# Reading a minibinder's interface with phospholipase A2

The surface covered on the target, the major isoenzyme of phospholipase A2, combines exposed tryptophan, leucine and methionine side chains with nearby positive charges. A 75-residue minibinder lays two helices against it. Every structure here is a prediction, and every statement about binding is inferred from those predictions, with nothing measured.

Target sequence: MKFLVLAVLLTVGAAQEGISSRALWQFRSMIKCAIPGSHPLMDFNNYGCYCGLGGSGTPVDELDRCCETHDNCYRDAKNLDSCKFLVDNPYTESYSYSCSNTEITCNSKNNACEAFICNCDRNAAICFSKAPYNKEHKNLDTKKYC

Starting binder: NLDEIYTPEQIARIIDILDPIILGLQIELALASGEDKASVRARLRRAQEASIAFFVALDRHDLEREQHEARRRQQ

A model of the two together, with the target as the first chain:
Amino acid sequence: MKFLVLAVLLTVGAAQEGISSRALWQFRSMIKCAIPGSHPLMDFNNYGCYCGLGGSGTPVDELDRCCETHDNCYRDAKNLDSCKFLVDNPYTESYSYSCSNTEITCNSKNNACEAFICNCDRNAAICFSKAPYNKEHKNLDTKKYC
Amino acid sequence: NLDEIYTPEQIARIIDILDPIILGLQIELALASGEDKASVRARLRRAQEASIAFFVALDRHDLEREQHEARRRQQ
């Protein structure tokens, strides 16, 4: 633990933002912009076949299709030659955005990789805001139905 | 329910501990080969699931704070 923690702290590019926590909380905050009053991790984590970690099978509804598209967007980001993510994790990329009247704007000063990931997240948040929420798909048994 | 056990400050510290563990497993996964890769991937998945559970608990605390503030404004 001590050597691993020390090695992480000495790693260039990852230490200041935290590797997954700030980016995940940033996406959560963006969703709250598009859907005021939502609690995105409570609401959308482990929904359908694609909302949450991993993903397989056929999306079960419109909201699940939003998540599949977001997963594919992150996969596309990993294939961009101009993007080098720490350990192939797009959540290590911190971008800048603003929120006004539920409208999300990705900052024009984001670099190419930040801009791509910001747009993945923005498009997902907009998609979530328009999709019906089917509570029977929350915590779906993915081994059986996906 | 993690939000009933831990305060928001405690959850933030736990997430801060989990972050370098997850990074270490991601690095180990990138370097692993053969059968070791599957074992490392499983440990990484568990660590990520734990981190997400703590983030969900932060979300529940955030809901409680917002509801309390809304009642306060009505007074």

Each design is built from, and compared with, the best so far, called the working design. Replacements are always in the binder, and the target's residues are identified as such.

## What comes of arginine in place of Gln26 and tyrosine in place of Ile52?

Predicted affinity is lower. Gln26, in the first helix, rests against target Val87, and Ile52, in the second, against target Leu53. Larger side chains may fit these nonpolar spots poorly, but the model finds no reliable pose to inspect.

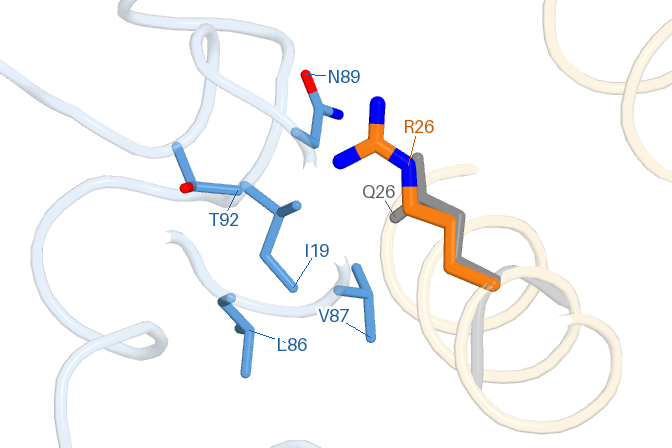
Arg26 is overlaid on the earlier pose near target Leu86 and Val87, with the old side chain gray, the new orange and the target blue. Here and below, any dashes link polar atoms that lie close in one sampled model; the description keeps to bonds found in a majority of the models.

## What about glycine in place of Pro20, glutamate in place of Gln26 and methionine in place of Asp59?

This design underperforms in silico, and its placement is uncertain. Pro20 has no consistent contact, but Asp59 forms a salt bridge with target Arg28 and hydrogen bonds to the backbone of target Leu41 and Met42. Methionine's uncharged side chain is unsuited to both jobs.

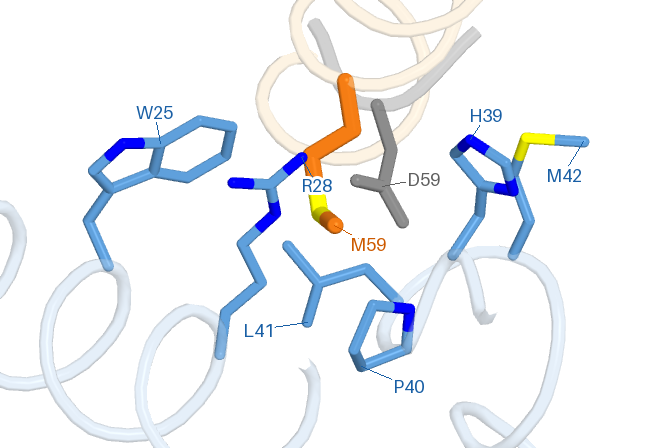
Met59 is overlaid on the earlier pose near target Arg28, Leu41 and Met42.

## How does histidine in place of Asp59 fare with isoleucine in place of Glu66?

Binding is far less likely by the model, which cannot settle on a pose. Glu66 pairs with target Lys32 and hydrogen bonds to target His39, so two acids facing positive charges disappear together.

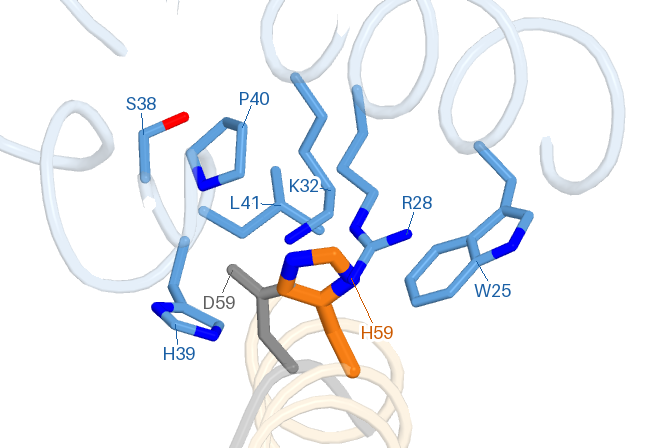
His59 is overlaid on the earlier pose near target Arg28 and His39.

## What follows from leucine in place of Glu49 and valine in place of Asp59?

The pair is expected to hurt badly, and no dependable pose emerges. Glu49 only grazes target Leu53, so the likelier cause is losing Asp59's polar bonds, which valine's side chain cannot form.

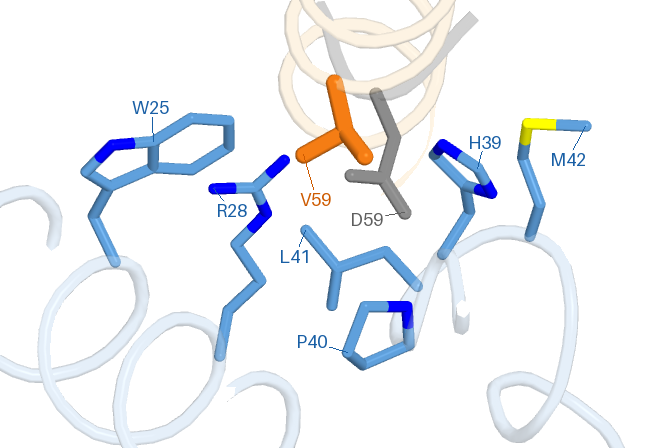
Val59 is overlaid on the earlier pose near target Arg28 and Leu41.

## What do arginine in place of Gln48 and valine in place of Leu63 do?

The design is inferior by the score, with an uncertain pose. Gln48 lies against target Leu53, and Leu63 covers target His39 and Met42. Shorter valine may not reach that patch.

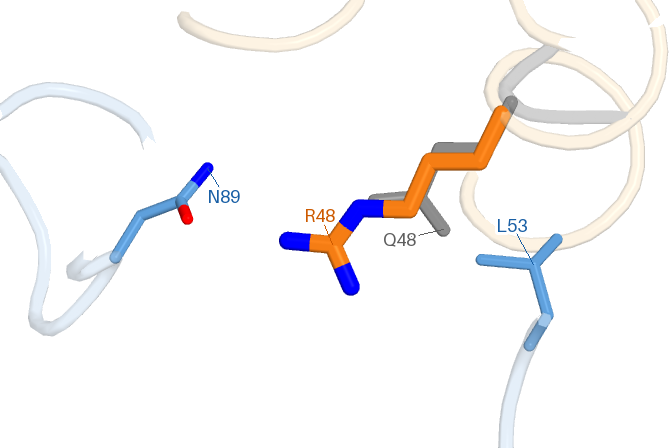
Arg48 is shown with target Leu53 and Asn89.

## What happens with glutamate in place of Phe55 and phenylalanine in place of Arg60?

Predicted affinity is much lower, and the binder has no well-defined position. Phe55 nestles among target Ser21, Leu24, Trp25 and Leu41, where burying a charge would probably be costly. Arg60's contact with target Met42 is also at stake.

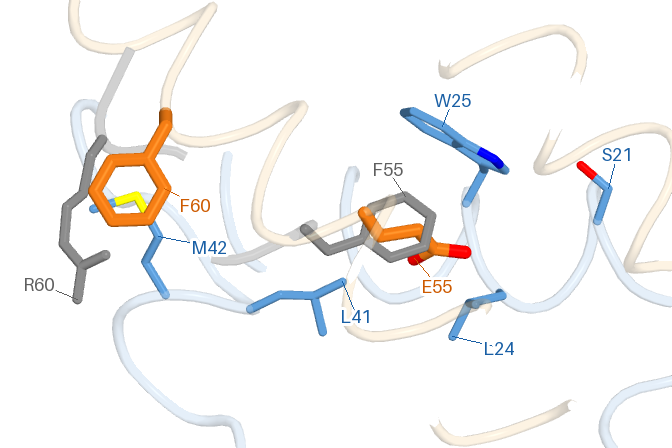
Glu55 and Phe60 are shown with target Leu24, Trp25, Leu41 and Met42.

## How does serine in place of both Asp62 and Glu66 compare?

It underperforms severely in silico, yielding no trustworthy pose. Asp62 bridges to target Arg28 and Lys32, and Glu66 also engages that lysine. Serine is polar but lacks their charge and reach.

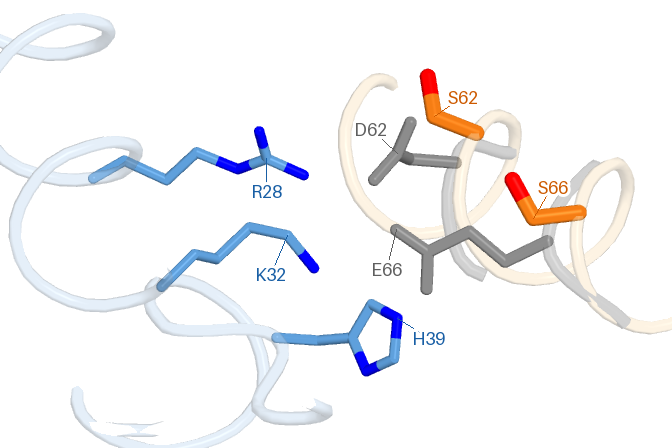
Ser62 and Ser66 are overlaid on the earlier pose near target Arg28, Lys32 and His39.

## What about alanine in place of Asp62 and lysine in place of Glu66?

By the model, this design is much less likely to bind, and its pose is unresolved. The same salt bridges become impossible, and the new lysine may repel target Lys32.

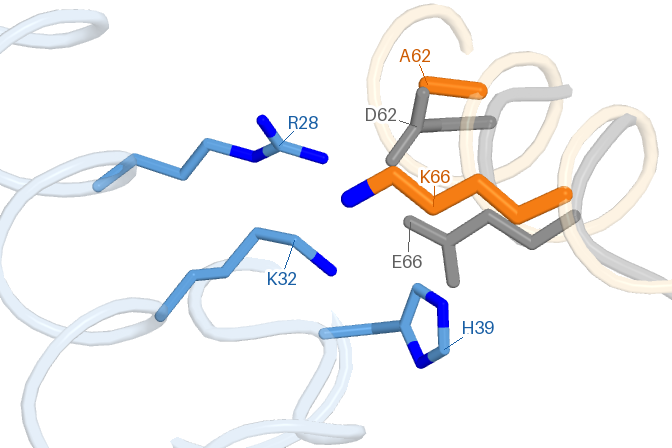
Ala62 and Lys66 are overlaid on the earlier pose near target Arg28, Lys32 and His39.

## What comes of isoleucine in place of Asp62 and histidine in place of Leu63?

These replacements are expected to hurt, and no reliable pose appears. Isoleucine cannot pair with target Arg28 or Lys32, while the more polar histidine may suit target Met42 less than leucine does.

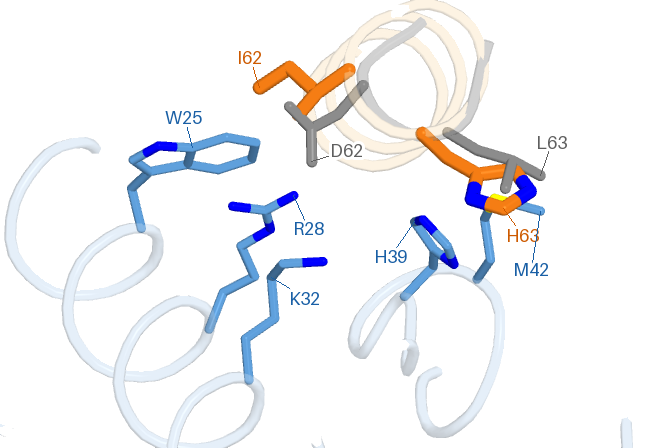
Ile62 and His63 are overlaid on the earlier pose near target Arg28, His39 and Met42.

## How does arginine in place of Gln48 fare with glutamine in place of Ala50?

Predicted affinity is much higher, and this becomes the working design. Arg48 still touches target Leu53, and position 50 still has no consistent contact, so the local contacts do not explain the gain.

The pose shifts, however. Binder Ala12 and Ile15 now meet target Trp25, and binder Asp16 hydrogen bonds to it, while Asp19 and Asp59 give up some contacts. Better coverage of that large ring may be the benefit, though neither replacement can be credited alone.

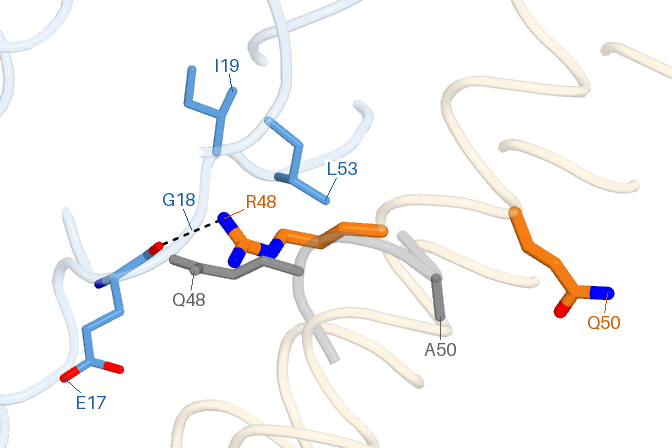
Arg48 and Gln50 are shown with target Glu17, Gly18, Ile19 and Leu53.

## What do isoleucine in place of Leu29, lysine in place of Arg48 and valine in place of Ile52 do?

The result is far inferior by the score. Position 29 stays off the interface and Lys48 keeps target Leu53, but the smaller Val52 loses target Asn45. The binder shifts, and Ala12, Ile15 and Asp16 leave target Trp25, plausibly undoing the earlier gain.

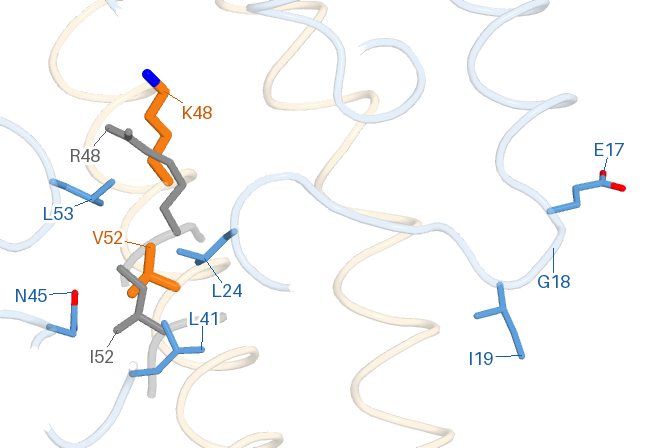
Lys48 and Val52 are shown with target Asn45 and Leu53.

## What about isoleucine in place of Leu31, alanine in place of Leu58 and tyrosine in place of Leu63?

This combination underperforms heavily in silico. Position 31 has no regular target partner, and Tyr63 retains leucine's. Ala58, however, only brushes target Trp25 and Arg28, where leucine packed. Binder Ala12 and Asp16 also lose Trp25, suggesting that the ring is left too exposed.

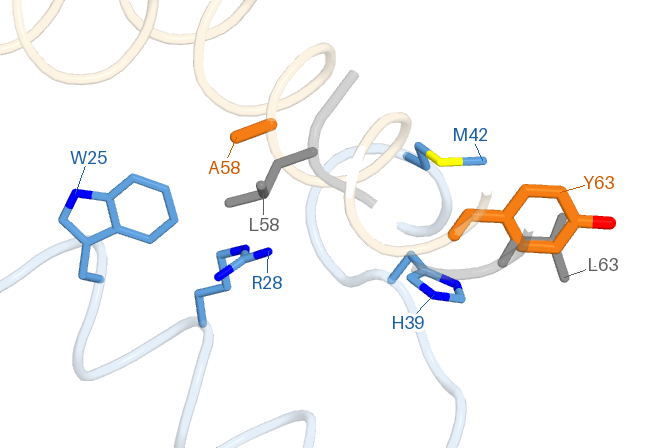
Ala58 and Tyr63 are shown with target Trp25, Arg28, His39 and Met42.

## What follows from valine in place of Ile27, lysine in place of Arg45 and glycine in place of Ser51?

The model rates binding as less likely. Position 27 stays clear of the target, Lys45 loses a faint touch on target Leu53 and Gly54, and Gly51 just reaches target Ser21. The shifted pose trades contacts around target Trp25 without an evident cause for the decline, though glycine can destabilize a helix.

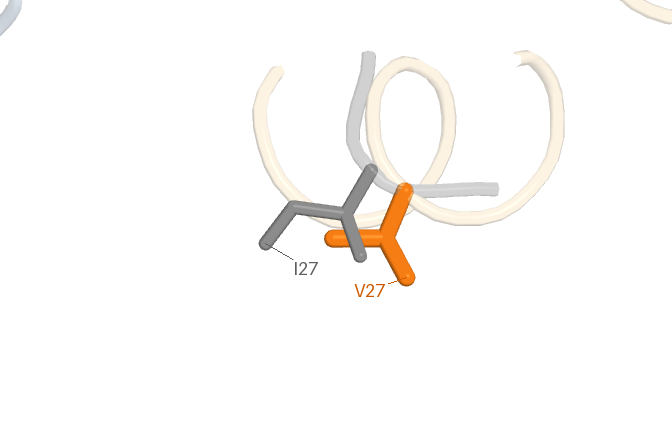
Val27 is shown with the old binder overlaid on the new pose and no target residue near enough to draw.

## What happens with glycine in place of Leu58, glutamate in place of Asp59 and aspartate in place of Glu66?

Predicted affinity falls sharply, and the pose becomes uncertain. Glycine removes the side chain lying on target Trp25 and Arg28. Both acids keep their charge, but changed lengths may misalign their hydrogen bonds.

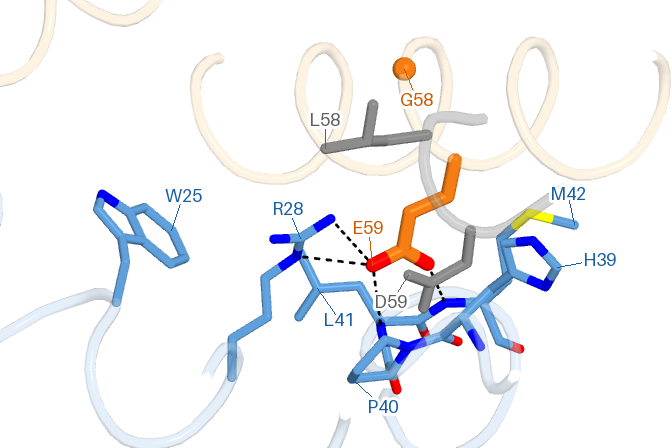
Gly58 and Glu59 are shown with target Trp25, Arg28 and Leu41.

## How do asparagine in place of Asp16 and tyrosine in place of Leu18 compare?

They are inferior by the score. Position 16 switches its hydrogen bond from target Trp25 to target Arg22, and Tyr18 newly grazes target Ser21. Binder Asp19 gains hydrogen bonds, but lost packing, including Phe55 against target Leu24, may outweigh them.

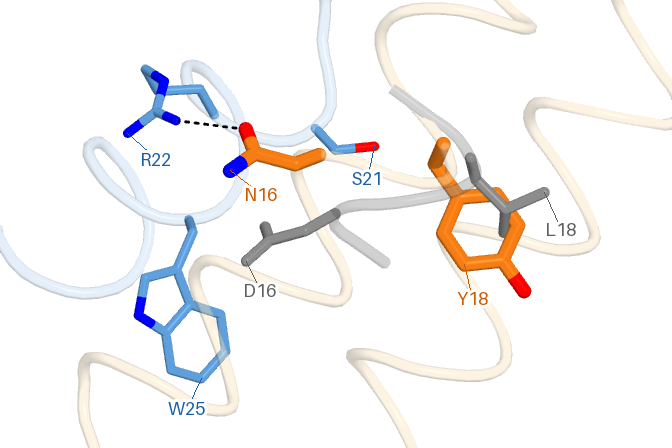
Asn16 and Tyr18 are shown with target Ser21, Arg22 and Trp25.

## What comes of methionine in place of Pro20, valine in place of Phe55 and tryptophan in place of Asp59?

A large drop in affinity is predicted, with no dependable pose. Valine probably underfills Phe55's hydrophobic site, and bulky tryptophan cannot reproduce Asp59's salt bridge to target Arg28.

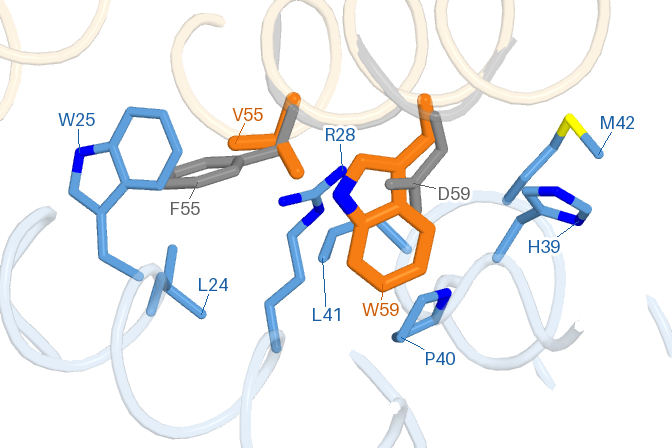
Val55 and Trp59 are overlaid on the earlier pose near target Trp25, Arg28 and Leu41.

## What about threonine in place of Arg48 and leucine in place of Asp59?

The design is far less likely to bind, according to a model that cannot place it reliably. Threonine may fall short of target Leu53. Leucine resembles aspartate in shape but lacks its charge and hydrogen-bonding oxygens.

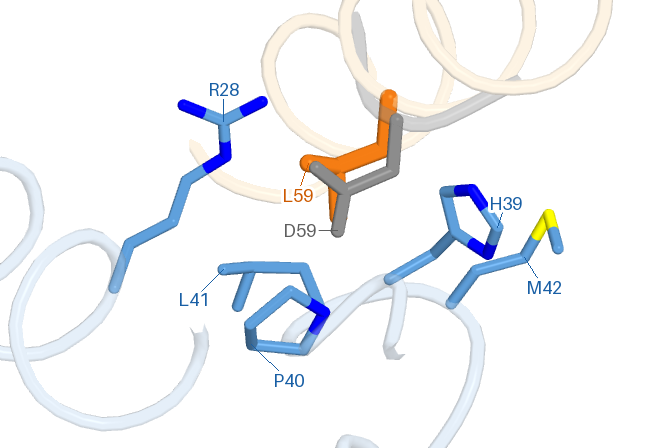
Leu59 is overlaid on the earlier pose near target Arg28, Leu41 and Met42.

## What do phenylalanine in place of Leu23, glutamine in place of Arg48 and valine in place of Leu58 do?

Together they outperform the working design in silico and are carried forward. Phe23 reaches target Leu86, which Leu23 was no longer holding. The restored Gln48 keeps target Leu53, adds target Gly18 and hydrogen bonds to target Ile19's backbone. Val58 releases target Arg28 but stays on target Trp25.

In the shifted pose, binder Ile11 meets that tryptophan as Ala12 leaves, and Asp16 trades it for a salt bridge with target Arg22. Any of these changes may contribute.

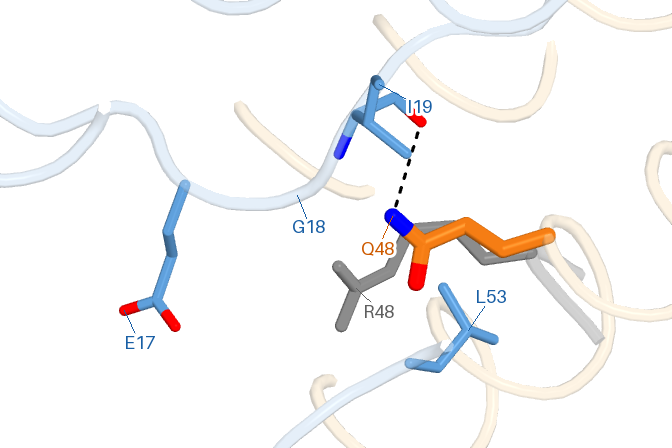
Gln48 is shown with target Glu17, Gly18, Ile19 and Leu53.

## How does tyrosine in place of both Ser51 and Val58 fare?

Predicted affinity is far lower. Tyr51 exchanges a hydrogen bond to target Ser21 for packing against it and target Leu24, while Tyr58 covers target Trp25 and Arg28. The binder moves, and its Ile11 and Ile15 lose contacts, suggesting that the rings push the first helix away.

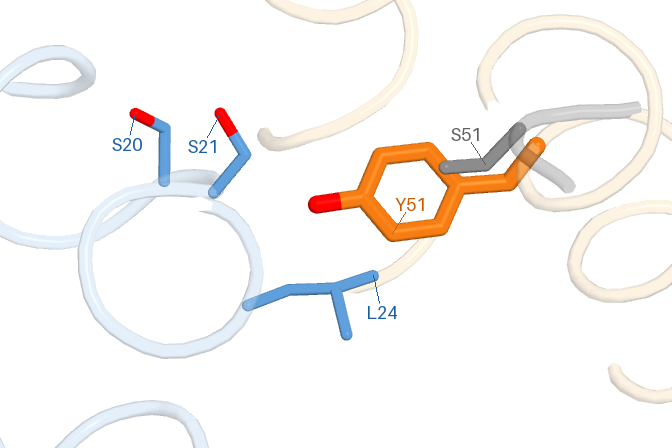
Tyr51 is shown near target Ser20, Ser21 and Leu24, with the old binder overlaid on the new pose.

## The resulting design and what the target wants

The best design carries Phe23, Gln50 and Val58. It is far superior to the start by the score, with a confidently predicted interface.

Final binder: NLDEIYTPEQIARIIDILDPIIFGLQIELALASGEDKASVRARLRRAQEQSIAFFVAVDRHDLEREQHEARRRQQ

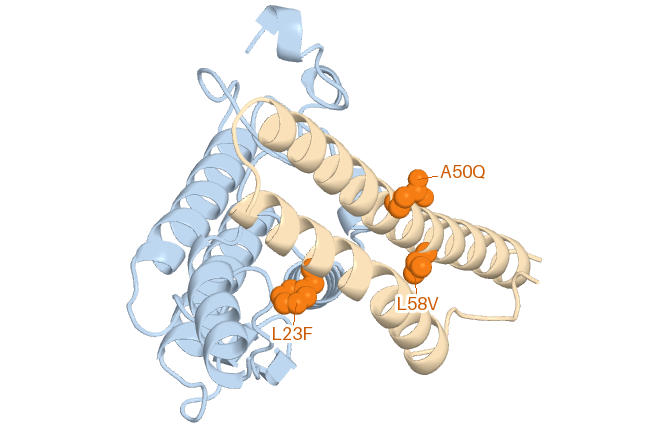
The final complex shows the target in pale blue, the binder in pale orange and the changed side chains as orange spheres.

Because replacements always come in groups, each position's role is an inference. The predictions favor a hydrophobic center, with aromatic Phe55 against target Leu24, Trp25 and Leu41, and Ile11, Ile15 and a medium-sized aliphatic residue at 58 around that tryptophan. Binder Phe23, Ile52 and Leu63 extend the packing to target Leu86, Leu53 and Met42, respectively.

They also favor acids: Asp59 and Asp62 for target Arg28, Asp16 for target Arg22, and Glu66 for target His39. Small polar Ser51 and the amide of Gln48 supply further hydrogen bonds.

The predictions argue against replacing Asp59, removing the negative charges at 62 and 66, shrinking or charging position 55, cutting 58 down to alanine or glycine, and crowding 51 and 58 with large rings.